Scientist: An arginine, the second of an adjacent pair, stands out in a loop of our target, the ribonuclease P protein component from Lentisphaerota.

The target's sequence is: MGRDPVQFGKATLKKEEKLCLHSEFDYVRCSGREFPGRLMLMVVAESPNPSGGIPRFGVICSRRFSGKAVIRNRARRLIKESFRLIKNNIRPCNVLFITRKALLGKKLLDVQKEMMYLLAKANFWIKND

The starting 66-residue minibinder is: MSREEREERRLFYEDIVMDLLQIYDAIYGILERLEGRGDESRVTRELRRLKARVVRLMMEAVAASQ

The two are predicted to dock like this:
């Protein structure tokens, strides 16, 4: 049994928290800023929703990461689970994560720690008092 | 577009995204060395512009993959 990941509050992941539409990805293209990490590249933009919105994410994990679909799906799940566990500490945004090969073999906590670091560096992390 | 065609399009553009990410990383590494030495030459500025263009192309490929 591996170590349990750090969970910041209670969280569920809803469909609207995933980037789905071409226009949503295009907005990140036009307005986003990139933040390179060791395990992933993060590209983040302010939420286009003027009433605040919610943090929303997307994941890119290409065949260049791994030719094996099972391995790519695990990487996507690690990003999804990391986001789910920390989303209550994220300001409204549209954020994209692109997996790097260094993520291969990493555990949920490793991915979560870098995700938190990148979001804080981008000024999208909400600290609890 | 069929389900199979959409999946093939997604895989194609996602591979391009990763190829562009590798180019981004190469430029980033060169810039880290130049900026670490305090270089403010035209070459350094041009590499910053090139890096920004690679990011834009990468995001275009992301959008096309969807």
């Amino acid at each position: 049994m591996g170590r349990d990941p750090v969970q910041f509050g209670k969280a569920t992941l809803k469909k609207e928290e995933k980037l789905c539409l071409h226009s949503e990805f295009d907005y990140v293209r036009c307005s986003g800023r990139e933040f390179p990490g060791r395990l992933m590249l993060m590209v983040v933009a302010e939420s286009p929703n003027p009433s605040g919105g919610i943090p929303r994410f997307g994941v890119i994990c290409s065949r260049r990461f791994s030719g094996k679909a099972v391995i790519r799906n695990r990487a996507r799940r690690l990003i999804k689970e990391s986001f789910r566990l920390i989303k209550n500490n994220i300001r409204p945004c549209n954020v994209l994560f692109i997996t790097r090969k260094a993520l291969l073999g990493k555990k949920l906590l490793d991915v979560q720690k870098e995700m938190m670091y990148l979001l804080a560096k981008a000024n999208f992390w909400i600290k609890n008092d | 577009m069929s389900r199979e065609e959409r999946e093939e399009r997604r895989l194609f553009y996602e591979d391009i995204v990763m190829d562009l990410l590798q180019i981004y990383d190469a430029i980033y590494g060169i810039l880290e060395r130049l900026e670490g030495r305090g270089d403010e030459s035209r070459v350094t500025r041009e590499l910053r512009r090139l890096k920004a263009r690679v990011v834009r192309l990468m995001m275009e490929a992301v959008a096309a993959s969807q």

How does the binder meet that arginine?

Colleague: Its first helix offers Asp15, Met18 and Asp19 to target Arg64, while both helices cover nonpolar residues on the target's strands. Every structure and binding outcome here is computed, with no measurement behind it.

Scientist: Binder Met58 rests on target Leu41 and Ile98. Does Met58→Phe do anything to binding at all?

Colleague: Yes, it greatly weakens predicted binding. The ring keeps both neighbors and adds target Val43, but the first helix loses some packing. A rigid ring may fit less easily than flexible methionine.

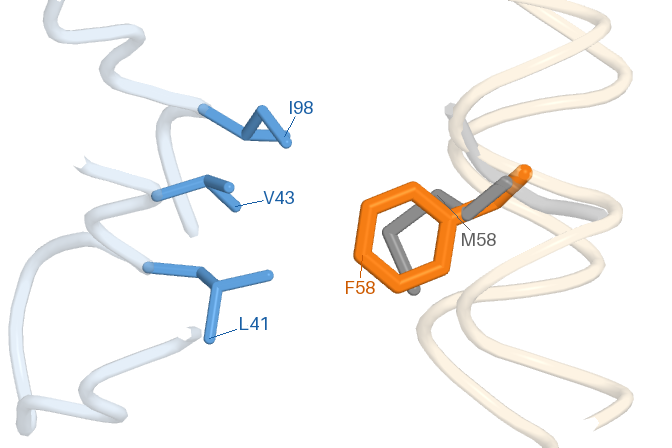
Met58→Phe beside target Leu41, Val43 and Ile98, with the old side chain gray, the new one orange and target residues blue. Only one of the repeated predictions is pictured each time, with dashes for its possible hydrogen bonds; some don't hold up in repeat predictions, and the text doesn't count them.

Scientist: Binder Asp25 forms a salt bridge with target Arg100. Would binding be better or worse after Asp25→Gly?

Colleague: Worse, the prediction says. Glycine hardly reaches Arg100, and binder Tyr24 loses its hydrogen bond to target Glu34. The missing bridge probably matters, and glycine may also loosen the helix.

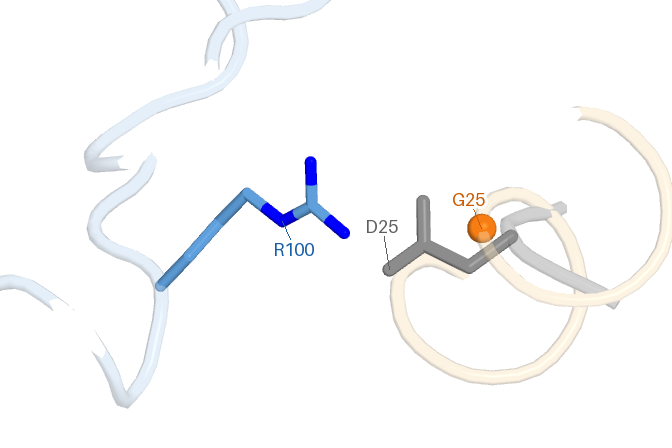
Asp25→Gly beside target Arg100.

Scientist: Binder Asp15 pairs with target Arg63 and Arg64, while Tyr24 hydrogen-bonds to target Glu34 and touches Pro36. As we decide what to keep, should Asp15→Tyr + Tyr24→Ile bind worse than the current lead, our starting design?

Colleague: Yes, far worse in the prediction. The mutant has no reliable modelled placement, so contacts cannot explain this, and neither mutation can be singled out.

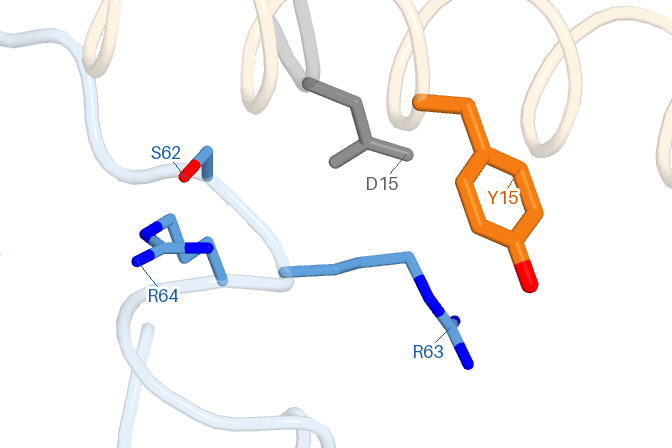
Asp15→Tyr beside target Ser62, Arg63 and Arg64.

Scientist: Binder Met59 lies against target Arg29, Val43 and Leu96. Does Met59→Arg affect binding?

Colleague: Yes, predicted binding falls sharply. Arginine hydrogen-bonds to the target backbone at Val28 and Arg29 but leaves Leu96. Those bonds probably cannot repay putting a positive charge on a partly nonpolar patch beside another arginine.

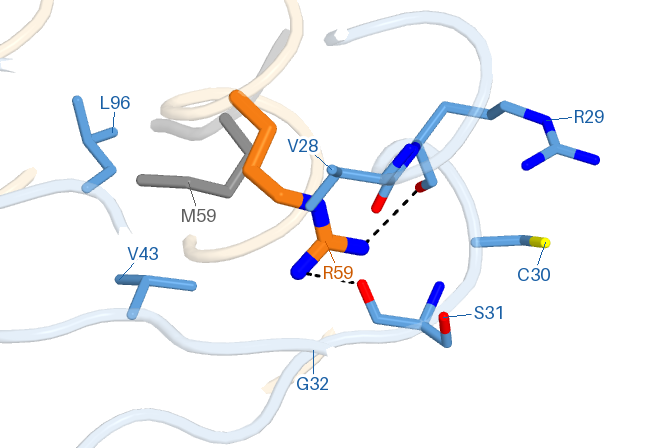
Met59→Arg beside target Val28, Arg29, Val43 and Leu96.

Scientist: Binder Met18 touches target Arg64, and Tyr24 bonds to target Glu34. Better or worse after Met18→Asp + Tyr24→Phe?

Colleague: Much worse, as modelled. Aspartate hydrogen-bonds to target Ser62, while phenylalanine loses the Glu34 bond and reaches target Leu41. Stripping water from the aspartate could be costly, but this mutant doesn't separate the two mutations.

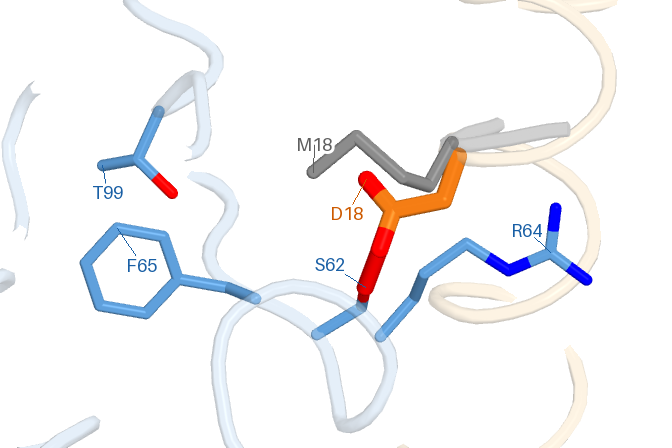
Met18→Asp beside target Ser62, Arg64, Phe65 and Thr99.

Scientist: Binder Val55, on the second helix, touches target Glu34. Should Val55→Phe bind worse than the current lead?

Colleague: No, it is predicted to bind better, and it becomes the lead. The ring reaches target Val43 as well as Glu34. Covering more of the strands may help, although some packing elsewhere is lost.

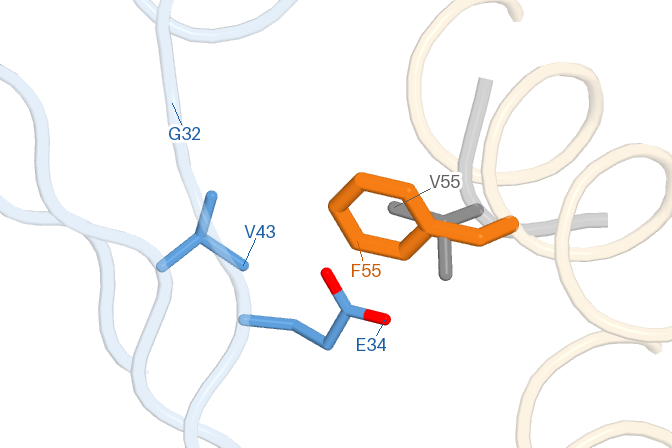
Val55→Phe beside target Gly32, Glu34 and Val43.

Scientist: Binder Met18 still leans on target Arg64. Does Met18→Trp change anything?

Colleague: Yes, it strengthens predicted binding and is carried forward with Phe55. Tryptophan touches target Ser62, Arg64, Phe65, Arg100 and Lys101. Its broad ring plausibly suits the aromatic neighbor and the long, positively charged side chains.

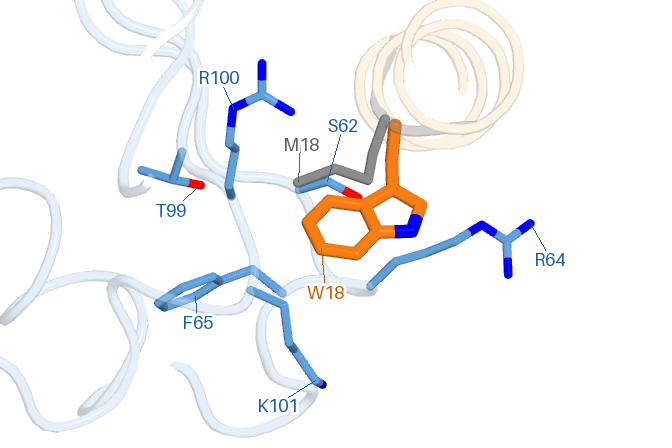
Met18→Trp beside target Ser62, Arg64, Phe65, Arg100 and Lys101.

Scientist: Binder Met59 now meets target Val28, Arg29 and Val43. Binder Ala63 touches target Asp26 and makes a backbone hydrogen bond to His22. Better or worse after Met59→Tyr + Ala63→Arg?

Colleague: Far worse, by prediction. Tyrosine bonds to the backbone of target Phe25 but leaves Val43. Arginine pairs with target Asp26 yet sits near Arg29. Ring bulk, charge repulsion or both could be responsible.

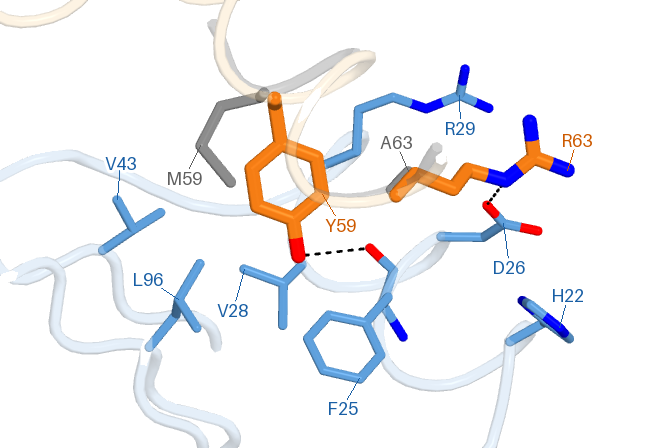
Met59→Tyr + Ala63→Arg beside target His22, Phe25, Asp26, Arg29 and Val43.

Scientist: Binder Phe55 covers target Glu34 and Val43. Should the reversal Phe55→Val bind worse than the current lead?

Colleague: No, predicted binding is about the same, and Phe55 stays. Valine loses Val43, but binder Tyr24, Met58 and Met59 gain packing, which may compensate. With Trp18 present, the ring's earlier advantage is no longer evident.

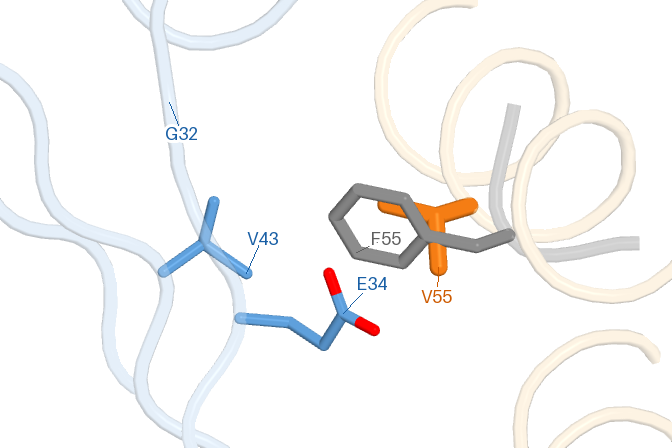
Phe55→Val beside target Gly32, Glu34 and Val43.

Scientist: Binder Trp18 spans target Ser62, Arg64, Phe65, Arg100 and Lys101. Does Trp18→Ile make a difference?

Colleague: Yes, it weakens modelled binding. Isoleucine keeps only Ser62 and Arg64, suggesting that this position needs reach as well as nonpolar character.

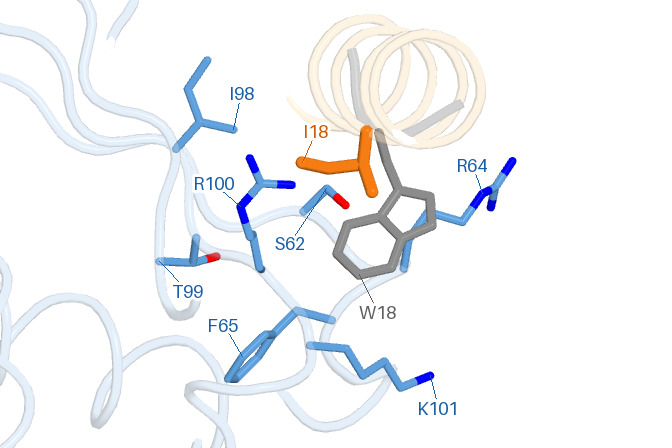
Trp18→Ile beside target Ser62, Arg64, Phe65, Arg100 and Lys101.

Scientist: Binder Leu11 rests on target Arg63, and Asp25 pairs with target Arg100. Better or worse after Leu11→Glu + Asp25→Tyr?

Colleague: Better, as predicted binding goes, so both join the lead. Glutamate adds a salt bridge to Arg63. Tyrosine lies against target Pro36 and Arg100 and hydrogen-bonds to the backbone of Gly37 and Met40, perhaps more than replacing aspartate's bridge. Either mutation could supply the gain.

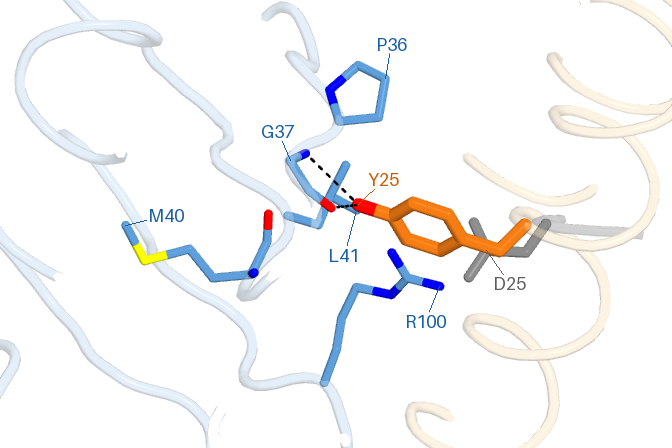
Asp25→Tyr beside target Pro36, Gly37, Met40 and Arg100.

Scientist: Binder Val17 touches target Ile98, while Lys51 only grazes target Glu34. Should Val17→Ile + Lys51→Ile bind worse than the current lead?

Colleague: No, it is expected to bind similarly, and the lead stands. Binder Ile17 adds target Ile60, and Ile51 makes no lasting contact. Gains and losses elsewhere may cancel.

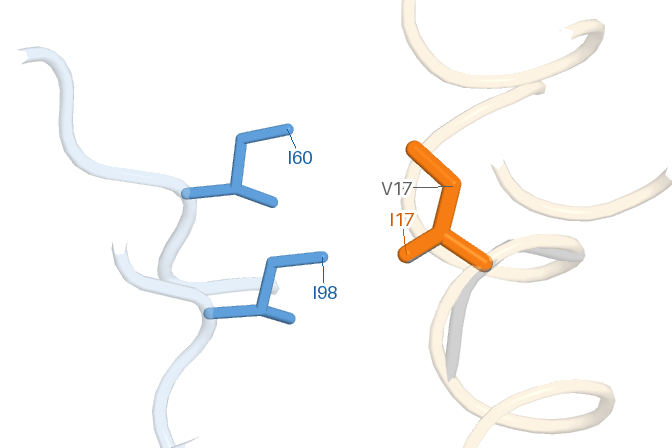
Val17→Ile beside target Ile60 and Ile98.

Scientist: Binder Tyr24 hydrogen-bonds to target Glu34. Does Tyr24→Phe alone do anything?

Colleague: Not really, it is neutral in the prediction. The ring touches target Glu34, Pro36 and Leu41, so packing may offset the lost bond. That casts suspicion on Met18→Asp in the earlier pair, though the background differs.

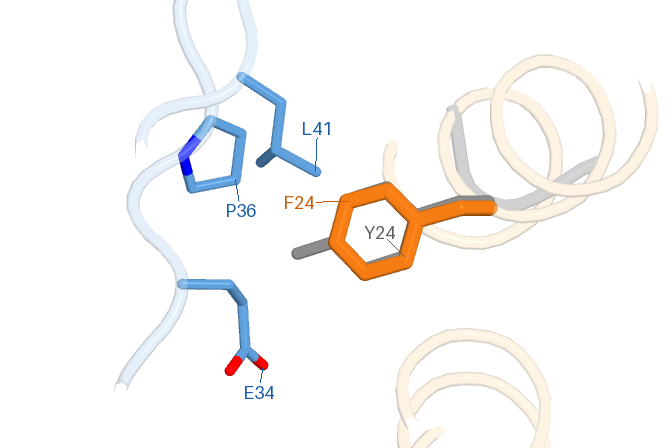
Tyr24→Phe beside target Glu34, Pro36 and Leu41.

Scientist: The lead keeps Tyr24 bonded to target Glu34, and its terminal Gln66 touches target Phe25. Better or worse after Tyr24→Phe + Gln66→Val?

Colleague: Neither, computed binding is similar. Phenylalanine sits as before, and valine meets the target's Leu21, His22 and Phe25. A chain end may be too mobile for added contacts to count for much.

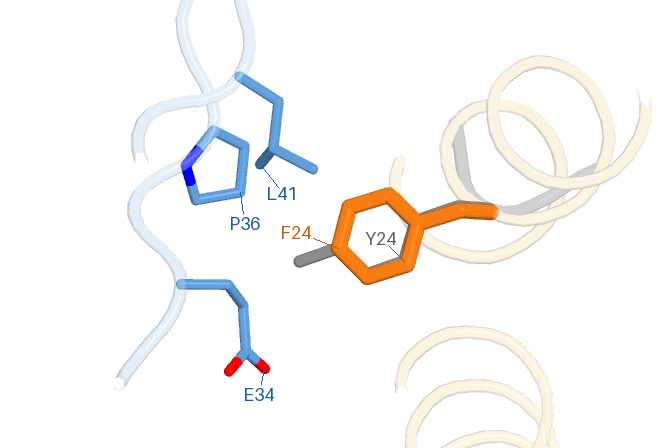
Tyr24→Phe with target Glu34, Pro36 and Leu41 nearby.

Scientist: Binder Glu11 and Asp19 form salt bridges with target Arg63 and Arg64, respectively. Should Glu11→Phe + Asp19→Glu bind worse than the current lead?

Colleague: No, about the same is predicted. Phenylalanine lies against Arg63 without a bridge, while the longer acid still pairs with Arg64. Glu11's charge thus looks dispensable, hinting that Tyr25 matters more in the earlier gain.

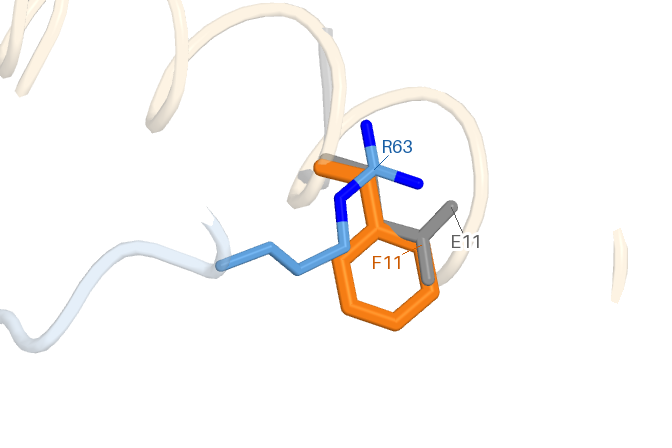
Glu11→Phe beside target Arg63.

Scientist: Binder Ala63 has its backbone hydrogen bond to target His22. Does Ala63→Gln alter binding?

Colleague: Not appreciably, as modelled. Glutamine hydrogen-bonds to target His22 and the backbone of Asp26, and touches Arg29. These bonds may simply replace ones to water.

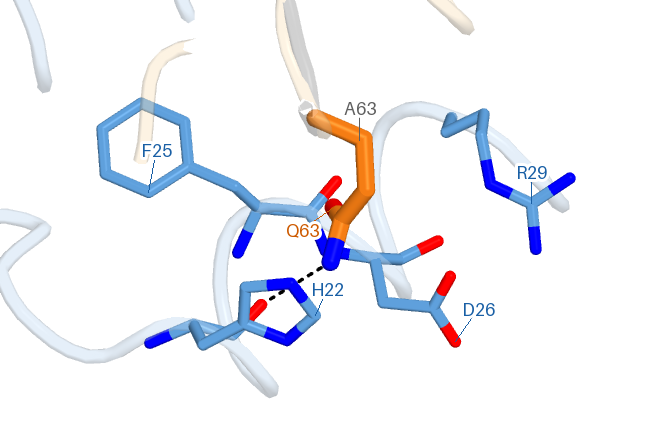
Ala63→Gln beside target His22, Phe25, Asp26 and Arg29.

Scientist: Binder Phe55 still sits on target Glu34 and Val43. Better or worse after Phe55→Ile?

Colleague: Neither, expected binding is similar. Isoleucine keeps only Glu34, while binder Met59 regains target Leu96. As with valine, neighboring packing may make up the difference.

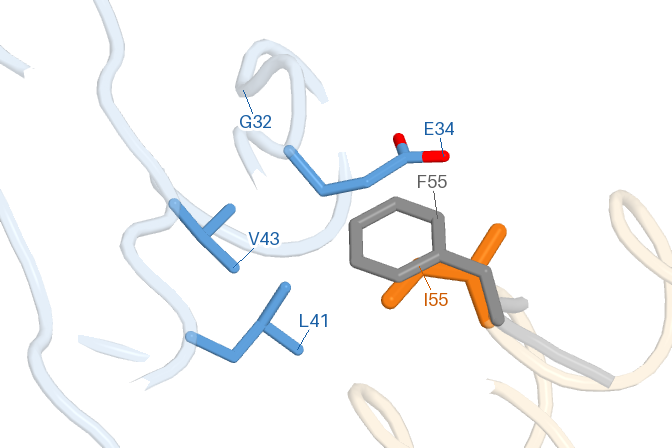
Phe55→Ile beside target Gly32, Glu34, Leu41 and Val43.

Scientist: Binder Trp18 contacts target Ser62, Arg64, Phe65 and Lys101, and Tyr25 meets target Pro36, Gly37, Met40 and Arg100. Should Trp18→Ala + Tyr25→Asp bind worse than the current lead?

Colleague: Yes, it is predicted to bind worse. Alanine touches only Arg64, and aspartate restores the Arg100 bridge without the backbone bonds. Lost aromatic packing is a likely cause, though each mutation's share is unknown.

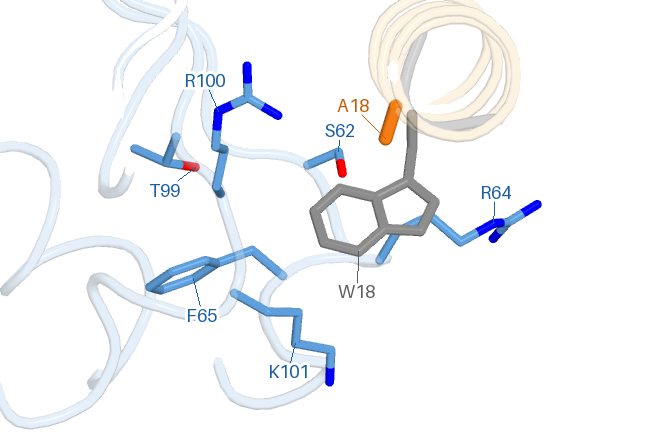
Trp18→Ala beside target Ser62, Arg64, Phe65 and Lys101.

Scientist: Binder Asp19 pairs with target Arg64. Does Asp19→Trp do anything to binding?

Colleague: Not really, the prediction is neutral. Tryptophan rests against Arg64, while binder Lys51 and Glu60 gain salt bridges to target Glu34 and Arg29, respectively. Together these may balance the lost pairing.

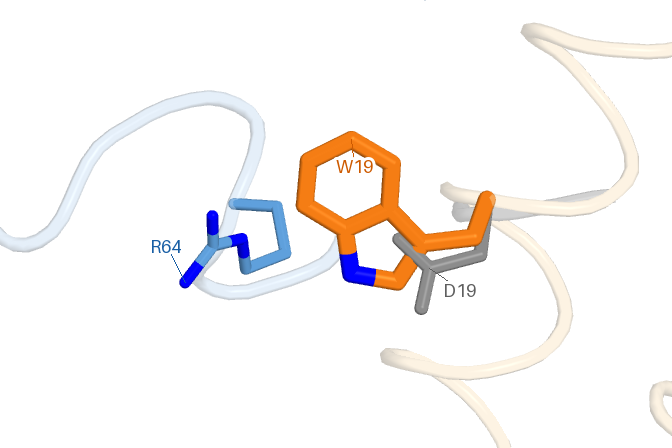
Asp19→Trp beside target Arg64.

Scientist: Which design comes out best overall?

Colleague: The one carrying Leu11→Glu + Met18→Trp + Asp25→Tyr + Val55→Phe. It is predicted to bind far better than the start, with a confidently modelled interface.

Its sequence is: MSREEREERREFYEDIVWDLLQIYYAIYGILERLEGRGDESRVTRELRRLKARVFRLMMEAVAASQ

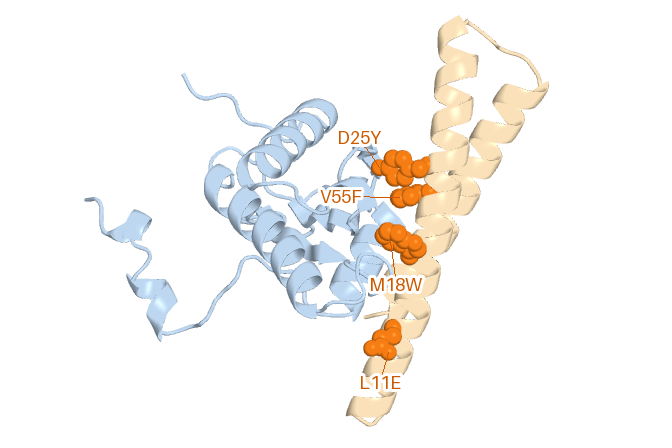
The final complex, with the target pale blue, the binder pale orange and side chains that differ from the start as orange spheres.

Scientist: So what does this target want from a binder?

Colleague: The predictions favor aromatic side chains on the first helix, against the target's arginine-bearing loops. The clearest case is binder Trp18, reaching from target Arg64 to Phe65 and Lys101. Binder Tyr25 also appears favored, combining packing on target Pro36 and Arg100 with backbone hydrogen bonds, though its effect is never isolated. On the second helix, they favor keeping flexible, nonpolar Met58 and Met59 over the target's strands. Phe55 helps in the starting background, but valine or isoleucine does about as well in later leads.

Binder acids at 11, 15 and 19 complement target Arg63 and Arg64, although those at 11 and 19 look replaceable. Binder position 24 accepts tyrosine or phenylalanine, and added contacts at 17, 63 and 66 bring no clear predicted gain.

The predictions argue against phenylalanine at binder position 58, arginine at 59, glycine at 25 and shrinking Trp18. They also disfavor Asp15→Tyr + Tyr24→Ile, Met18→Asp + Tyr24→Phe and Met59→Tyr + Ala63→Arg as pairs. A new contact seems to help only when the side chain's size and chemistry suit its surroundings.